The target is a bacterial phage tail assembly protein.

Target sequence: MANLSFNFNKIKRTYFNVTLKDGSVLQVKMPTKNTFGKVQALNRLQQDENADVGDVIDTMAGVMADCLSNNLNGIKVNAEQIADDYDIEEMTAFIAEYYEKFVGGIQNNPN

Starting nanobody, numbered sequentially along the chain: EVQLVESGGGLVQAGGSLRLSCAASGFSVSKQVIYWYRQAPGKEREWVAAINGGGNAAYADSVKGRFTISRDNSKNTVYLQMNSLKPEDTAVYYCNVLLLPSPDDMDTYWGQGTQVTVSS

A model of the two together, with the target as the first chain:
């Protein structure tokens, strides 16, 4: 009977290929604790009756930039670049798709 | 179930006014930012206005001074008052929310839209 083992170096990794508006492709990695925490902060800011709507929108740009900067390509994406190049609809769509790909995909594809 | 339903669209002459409603169910508008967008035929959809639970609002430059976004929390409804309407305001108007309650339920939600047609 063979011994049971677990090898962290053989864990299946999921990557999200993101095509930016300039046509470049980033291999985006699994969310970090920091990235997940920034989504929670965005949600709290959306619920804050005293917040400026502009700050909510700027937070979306920061969340998207952080997610994109967590990549295999070694590329840093700045929040200002996202805010300049992407509109609110594109940022909300990306944030939603990012979580679907990483959270929903893991739960639905346990391999 | 999260739903958004727009209403109040119609045909109006240039210089006229219309009030759109976005009735929400499955979440409280008092706890979220609600967005209005519009899409004219053959054009990309564009952001128009947004409002948070406290009534703080932001507007696209093209509608500032003419459009006012507001809300009635007792009806769970957001409004877009459109004044001094121009033919270039002709579009389907959509409301939208991004809900981030948990990783498993994260998504954007759209209404089906309401047509606004401004005749010259």
């Amino acid at each position: 009977m063979a011994n049971l083992s677990f090898n962290f170096n053989k864990i299946k990794r999921t990557y999200f290929n993101v095509t930016l508006k300039d046509g470049s492709v980033l291999q985006v990695k699994m969310p970090t604790k920091n990235t997940f925490g920034k989504v929670q902060a965005l949600n709290r800011l959306q619920q804050d009756e005293n917040a400026d709507v502009g700050d909510v929108i700027d937070t979306m740009a920061g969340v998207m930039a952080d997610c994109l900067s967590n990549n295999l390509n070694g590329i840093k994406v700045n929040a200002e670049q996202i805010a300049d190049d992407y509109d609110i609809e594109e940022m909300t769509a990306f944030i939603a798709e990012y979580y679907e790909k990483f959270v929903g995909g893991i739960q639905n594809n346990p391999n | 179930e999260v739903q958004l339903v727009e209403s109040g669209g119609g045909l109006v002459q240039a210089g006229g006014s219309l009030r759109l409603s976005c009735a929400a169910s499955g979440f409280s508008v008092s706890k979220q930012v609600i967005y209005w967008y519009r899409q004219a035929p053959g054009k990309e959809r564009e952001w128009v206005a947004a409002i948070n639970g406290g009534g703080n609002a932001a507007y696209a430059d093209s509608v500032k001074g003419r459009f006012t976004i507001s809300r009635d929390n007792s009806k769970n409804t957001v409004y877009l008052q459109m004044n001094s309407l121009k033919p270039e305001d002709t579009a389907v108007y959509y409301c939208n929310v991004l809900l981030l309650p948990s990783p498993d339920d994260m998504d954007t939600y759209w209404g089906q839209g309401t047509q606004v047609t401004v005749s010259s």

All structures and mutation effects described here come from computation, not from experiment.

## Step 1: N56S/T108N

The binder's Asn56, in CDR2, lies against target Asp52 and Val53 and hydrogen-bonds to the latter's backbone, while Thr108 in CDR3 rests on target Thr92. Predicted affinity rises, and the double mutant becomes the incumbent. Ser56 keeps the old contacts and adds a hydrogen bond to target Asp52, and Asn108 meets target Ala96. A hydroxyl suits a carboxylate partner, but either mutation could explain the gain.

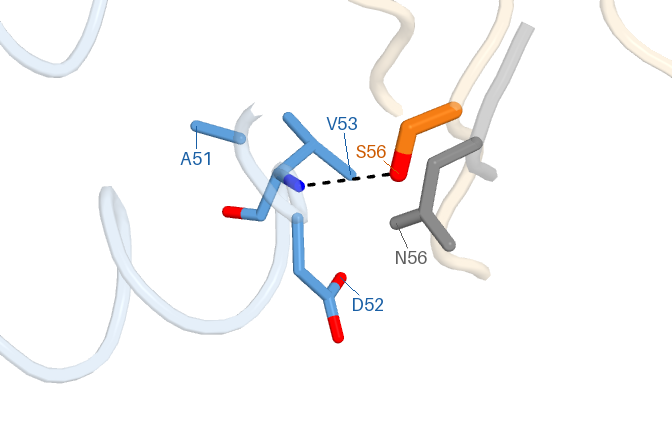
N56S beside target Ala51, Asp52 and Val53, with the old side chain gray, the new one orange and target residues blue. Each close-up shows one of several predicted models, with close polar atoms joined by dashes; the discussion ignores those that don't recur across predictions.

## Step 2: A50I/G53E

Two small CDR2 residues grow: Ala50, which grazes target Val53 and Ile57, and Gly53, which grazes target Glu49. The modelled interaction gets much weaker, and the incumbent stays. No reliable binding arrangement emerges, so crowding, or repulsion between the two glutamates, can only be inferred.

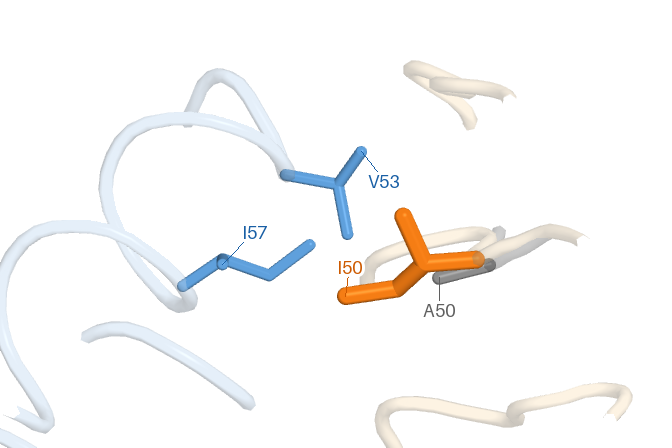
A50I overlaid on the earlier complex, with target Val53 and Ile57.

## Step 3: A57T/S102D

Ala57 in CDR2 only brushes target Val53, and Ser102 in CDR3 has no lasting partner. The pair is predicted to weaken binding and is dropped. Thr57 makes the same faint contact and Asp102 remains free, so the contacts leave this loss unexplained.

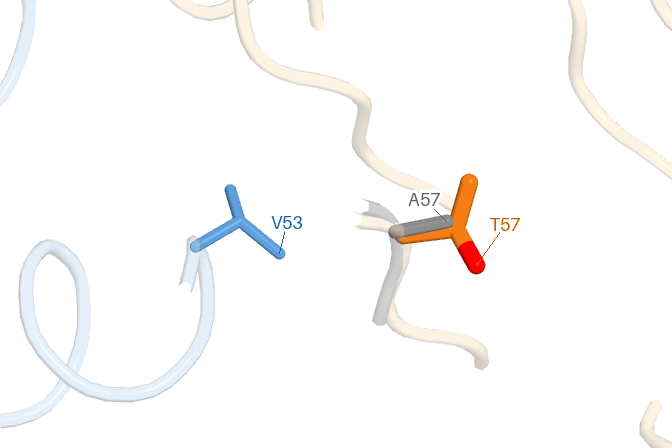
A57T beside target Val53.

## Step 4: G54N/D105G

Gly54 in CDR2 just reaches target Glu49, while Asp105 in CDR3 makes no persistent contact. Predicted affinity falls sharply, and neither mutation is kept. The complex can no longer be modelled with confidence. Exchanging glycines alters which backbone shapes are accessible, so either loop might be disturbed.

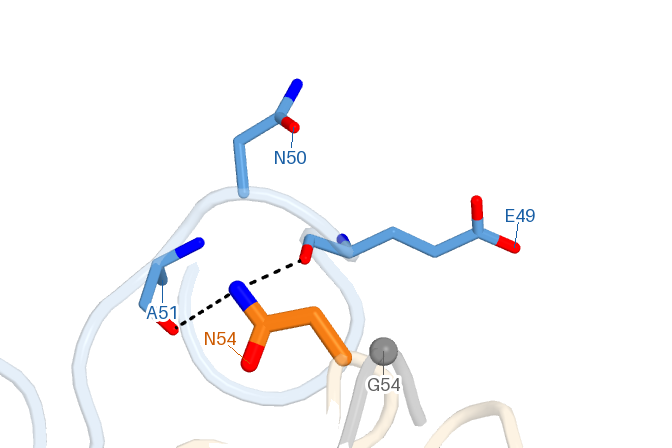
G54N with target Glu49, Asn50 and Ala51.

## Step 5: D107K

This mutation reverses the charge of Asp107, a CDR3 residue resting on target Ala96. Predicted binding is essentially unchanged, so the incumbent stands. Lys107 only skims that alanine, binder Asn108 gains a hydrogen bond to the target's Thr92 backbone, and binder Leu100 trades target Tyr99 for Leu42. Charge appears to matter little here.

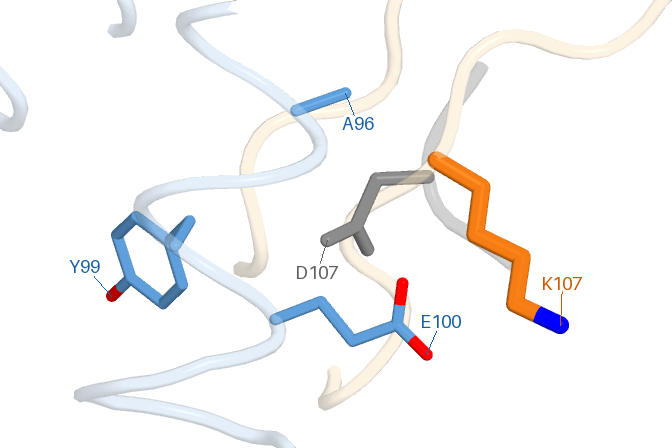
D107K with target Ala96, Tyr99 and Glu100.

## Step 6: V33I

Val33 in CDR1 nestles among target Gln46, Val53 and Val56. With one more carbon there, the nanobody is predicted to bind worse, and valine stays. Ile33 loses target Val53, binder Tyr35 loses target Met60, and binder Leu98 loses its backbone hydrogen bond to target Gln46. Binder Met106 gains target Ile95 and Ala96, suggesting that the extra bulk shifts the fit as a whole.

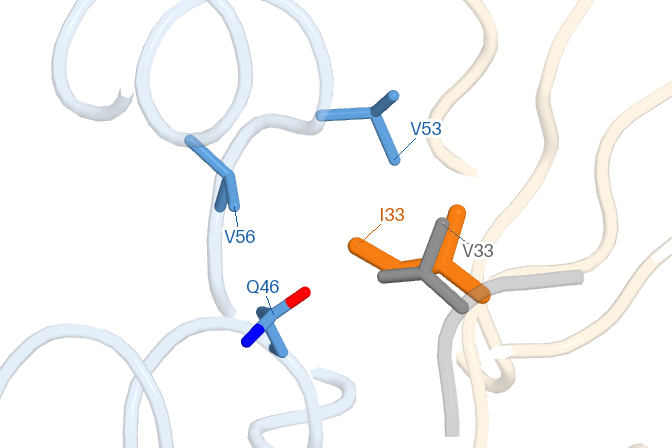
V33I among target Gln46, Val53 and Val56.

## Step 7: A58K/D105S

Ala58 in CDR2 lightly touches target Val53 and Ile57, and Asp105 in CDR3 has no regular partner. The modelled interaction gets stronger, and both mutations enter the incumbent. Lys58 also brushes target Gly54 and Asp58, while Ser105 stays free. Binder Asn108 gains a hydrogen bond to the target's Thr92 backbone, though binder Trp47 loses target Ile57. Both mutations make the binder more positive, which may suit nearby acidic target residues, but their contributions cannot be separated.

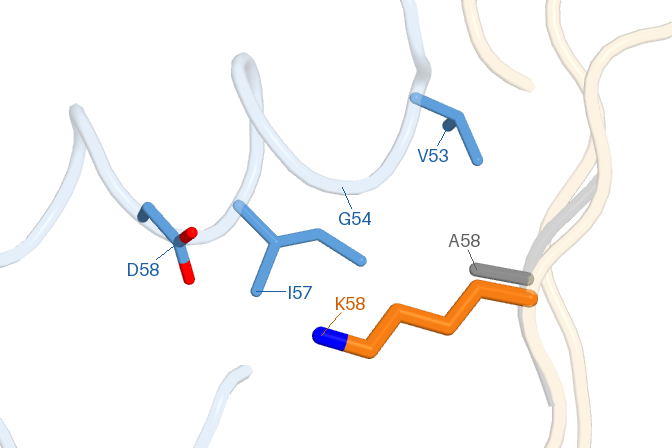
A58K with target Val53, Gly54, Ile57 and Asp58.

## Step 8: G53F

An aromatic ring is added at Gly53, in CDR2, where contact with target Glu49 is marginal. Predicted binding is greatly reduced, and the mutation is discarded. No dependable pose remains. As a single change, this implicates the position itself: it probably lacks room for a ring or needs glycine's backbone freedom.

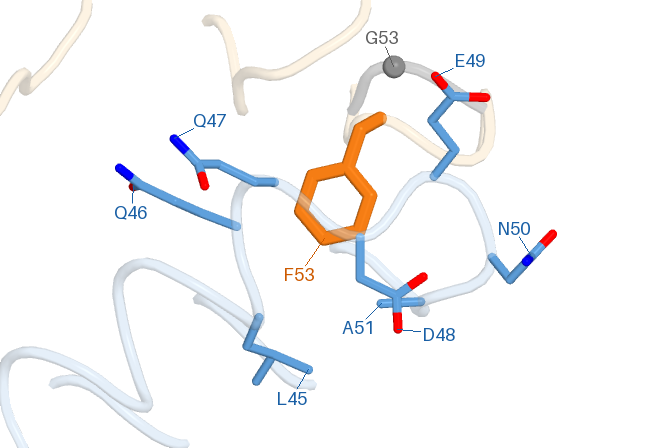
G53F overlaid on the earlier complex, beside target Leu45 through Ala51.

## Step 9: V33R

Arginine replaces the binder's Val33, which sits against target Gln46, Val53 and Val56. The variant is predicted to bind far worse, leaving the incumbent in place. Its position on the target is uncertain, but a long, charged side chain plausibly fits badly in a snug, largely nonpolar site.

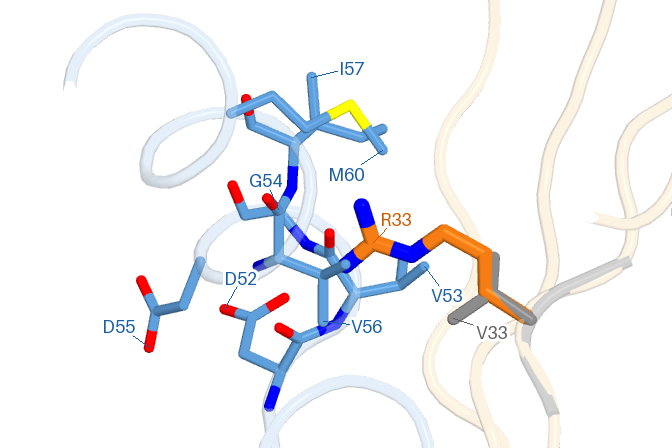
V33R superimposed on the earlier complex, near target Val53, Val56, Ile57 and Met60.

## Step 10: N52Y/A57G

In CDR2, Asn52 hydrogen-bonds to the backbone of target Ala51 and leans on target Val53, which binder Ala57 also grazes. Predicted affinity falls steeply, and the pair is rejected. There is no trustworthy complex to inspect. Tyrosine may be too long to reproduce the amide's hydrogen bond, or glycine may loosen the loop.

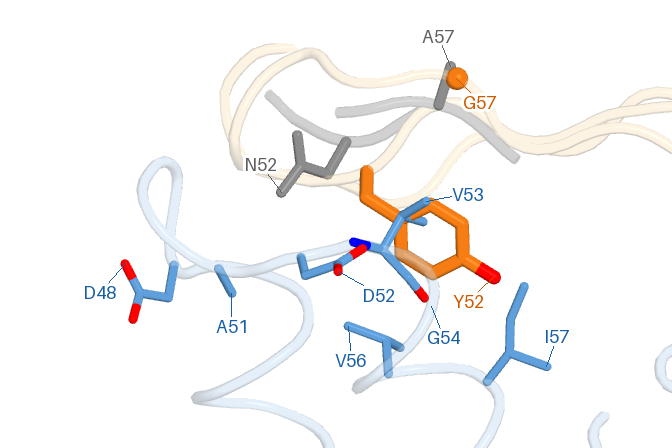
N52Y/A57G overlaid on the earlier complex, near target Asp48, Ala51, Asp52 and Val53.

## Step 11: S56R/L100Y

Ser56 in CDR2 hydrogen-bonds to target Asp52 and the Val53 backbone. Leu100 in CDR3 contacts target Val39, Asn43 and Ile95, with its backbone bonded to that asparagine. Together the mutations are predicted to weaken binding severely, and neither is retained. The binder has no convincing placement, perhaps because one or both larger side chains crowd the interface.

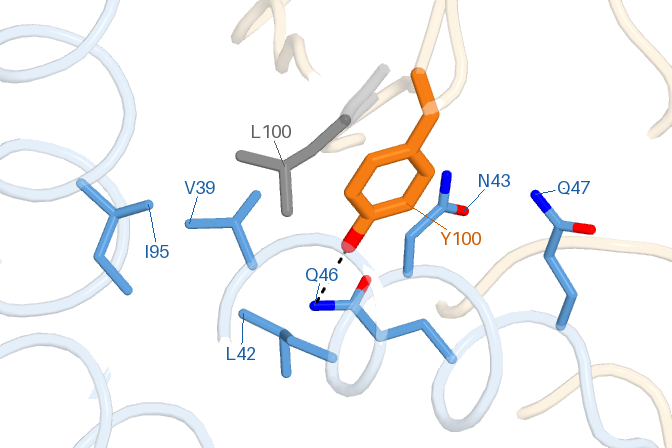
L100Y with target Val39, Leu42, Asn43, Gln46, Gln47 and Ile95.

## Step 12: G53H/L100Y

Tyrosine again replaces binder Leu100, beside target Val39, Asn43 and Ile95, while histidine replaces binder Gly53 near target Glu49. The modelled interaction gets far weaker, so the incumbent holds. Again no clear pose forms. Step 8 suggests that losing the glycine could be enough, leaving tyrosine's own effect unknown.

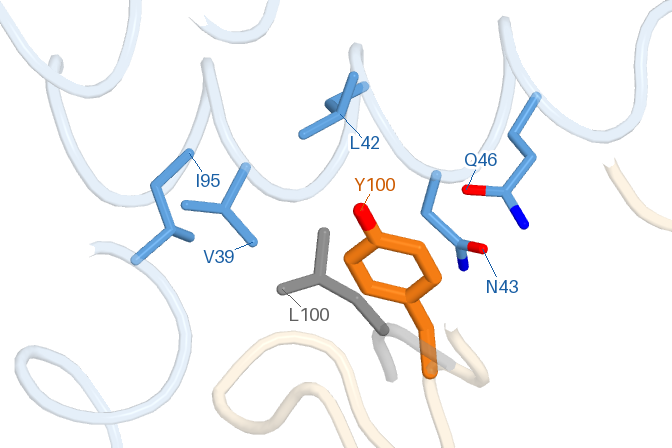
L100Y with target Val39, Leu42, Asn43, Gln46 and Ile95.

## Step 13: P101L

Pro101 in CDR3 rests against target Asn43. Predicted binding is improved, and leucine joins the incumbent. Leu101 has no consistent target contact, yet hydrogen bonds appear elsewhere: binder Ser105 and the Met106 backbone reach target Glu100, and binder Asn52 reaches the target's Asp48 backbone. Removing proline's ring probably lets the loop settle differently, showing how a mutation can act indirectly.

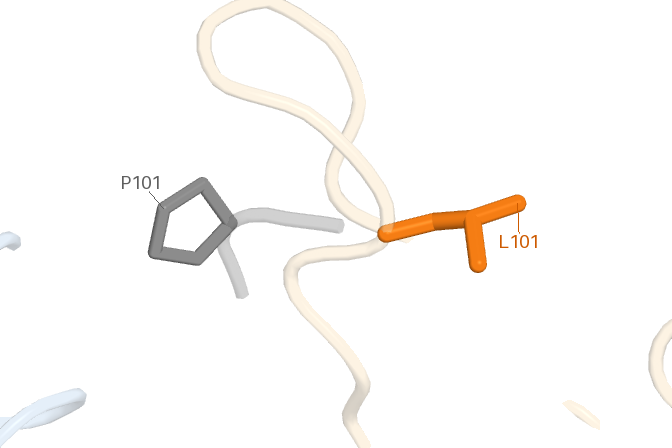
P101L with the previous binder overlaid on the new pose and no target residue near enough to draw.

## Step 14: V33I/D107K

Binder Val33 contacts target Gln46, Val53 and Val56, while binder Asp107 now only skims target Ala96. Predicted affinity stays about level, and the pair is not adopted. As in step 6, Ile33 loses target Val53 and binder Leu98 loses its bond to target Gln46. Lys107 brushes target Glu100, so charge attraction might compensate, although the incumbent has also changed since then.

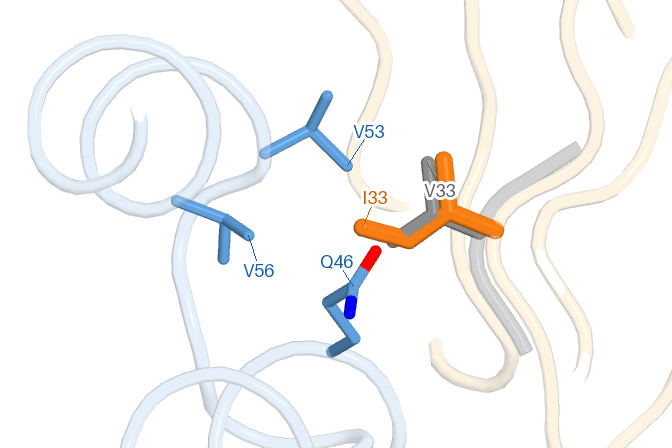
V33I beside target Gln46, Val53 and Val56.

## Step 15: S28T/L100S

Ser28 in CDR1 has no stable contact, and Leu100 in CDR3 now lies on target Asn43 and Tyr99. Predicted binding is about the same, so the incumbent remains. Thr28 stays free, and Ser100 merely grazes target Asn43 and Gln47. CDR3 also loses some contact with target Ala96 and Glu100, at little apparent cost.

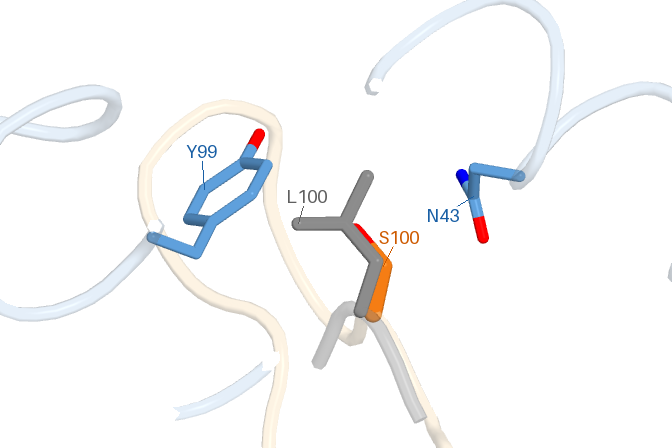
L100S with target Asn43 and Tyr99.

## Step 16: M106L/N108E

In CDR3, Met106 spans target Asn43, Ala96 and Tyr99 and bonds through its backbone to target Glu100. Binder Asn108 rests on target Thr92 and bonds to its backbone. The double mutant is predicted to bind much worse and is set aside. Leu106 keeps only target Tyr99, Glu108 bonds to the target's Ala93 backbone instead, and binder Leu98 and Ser105 lose their hydrogen bonds. Branched leucine may lack methionine's reach, or the added charge may suit this acidic helix poorly.

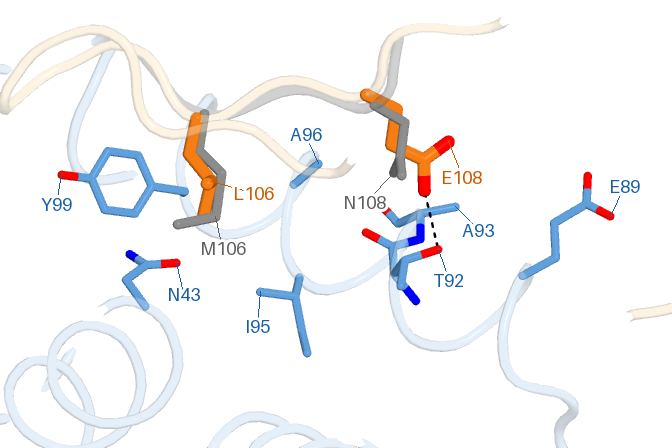
M106L/N108E with target Asn43, Thr92, Ala93, Ala96 and Tyr99.

## Step 17: G54A

A methyl group is added to Gly54, in CDR2, at the edge of target Glu49. Predicted affinity falls a long way, and glycine is retained. Ala54 presses more closely on that glutamate, but binder Val33 and Ser56 lose their packing against target Val53, and binder Asn52 loses its bond to target Asp48. Even a tiny side chain seems to displace the loop, consistent with step 4.

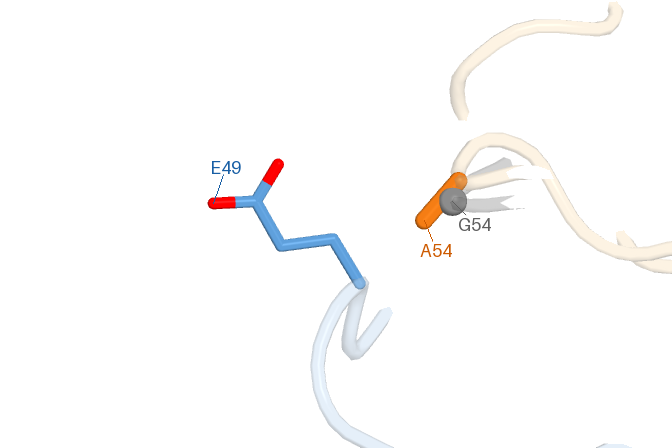
G54A beside target Glu49.

## Step 18: Y35V/G53D

Tyr35 in CDR1 lies against target Met60 and Ile88, and Gly53 in CDR2 borders target Glu49. Predicted binding is sharply reduced, and the incumbent is kept. The variant cannot be placed reliably. Valine may leave a hydrophobic gap, but every variant that replaces binder Gly53 has fared as badly, so the aspartate could suffice.

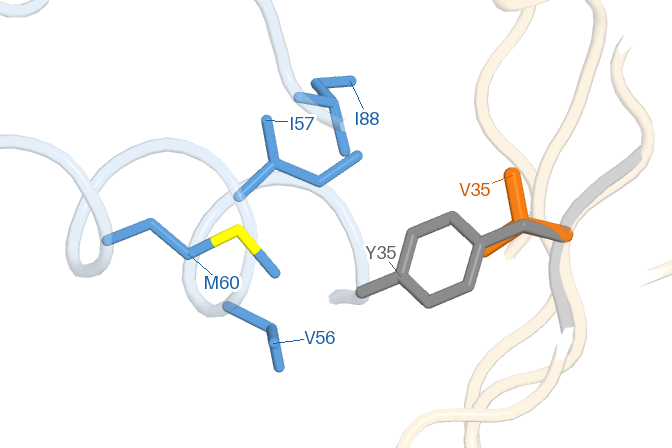
Y35V overlaid on the earlier complex, with target Val56, Ile57, Met60 and Ile88.

## Step 19: L100S

Serine replaces binder Leu100, against target Asn43 and Tyr99, this time alone. The modelled interaction is about as strong as before, and leucine stays. Ser100 lightly touches target Asn43 and Gln47, binder Asn52 and Ser105 lose bonds to target Asp48 and Glu100, and binder Met106 leaves target Ala96. As in step 15, leucine's bulk appears dispensable.

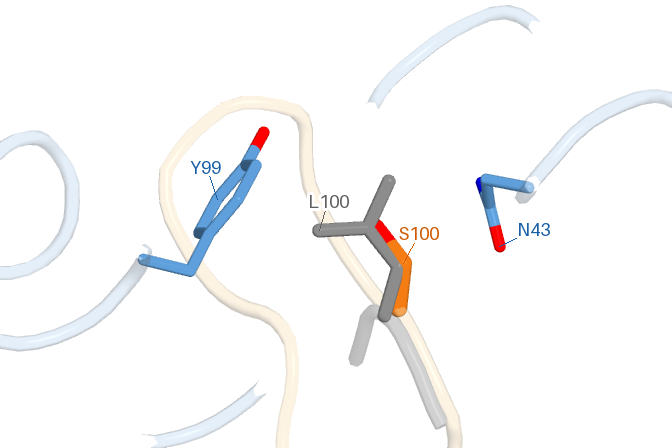
L100S beside target Asn43 and Tyr99.

## The resulting design

The best design carries N56S/A58K/P101L/D105S/T108N, from steps 1, 7 and 13. It is predicted to bind far better than the starting nanobody, with a confidently modelled interface.

Final sequence: EVQLVESGGGLVQAGGSLRLSCAASGFSVSKQVIYWYRQAPGKEREWVAAINGGGSAKYADSVKGRFTISRDNSKNTVYLQMNSLKPEDTAVYYCNVLLLLSPDSMDNYWGQGTQVTVSS

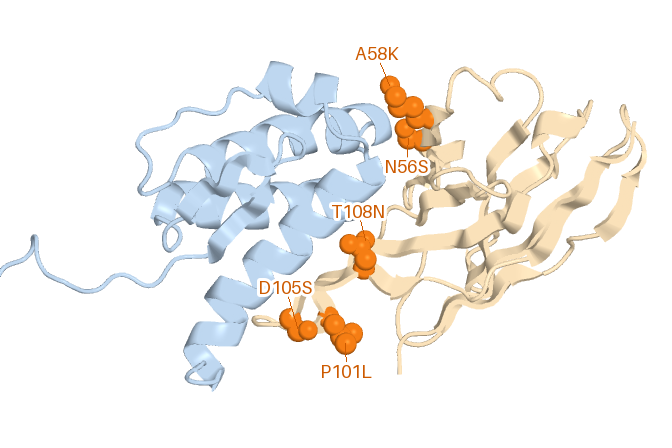
The whole final complex, with the target pale blue, the binder pale orange and the mutated side chains as orange spheres.

## What this target wants

The predictions favor compact binder residues around target Val53: nonpolar Val33, and Asn52 and Ser56 as short hydrogen-bonding partners. Binder Lys58 lies nearby on target Ile57. Binder Tyr35 and Trp47 supply aromatic surfaces around target Ile88, while framework Tyr37, Arg45 and Trp110 engage target Glu89, the arginine through a salt bridge. These framework contacts were never varied.

In CDR3, the favored design sets hydrophobic Leu98 and Met106 against target Ala96, with polar Ser105 and Asn108 bonding to target Glu100 and the Thr92 backbone. Leucine is preferred to proline at binder position 101, while position 100 tolerates serine and position 107 either charge.

The predictions argue most clearly against replacing binder Gly53 or Gly54 and against arginine at position 33, where even isoleucine brings no benefit. M106L/N108E, a smaller residue at 35, and bulky residues at 50, 52, 56 or 100 also call for caution, though that evidence comes only from paired mutations.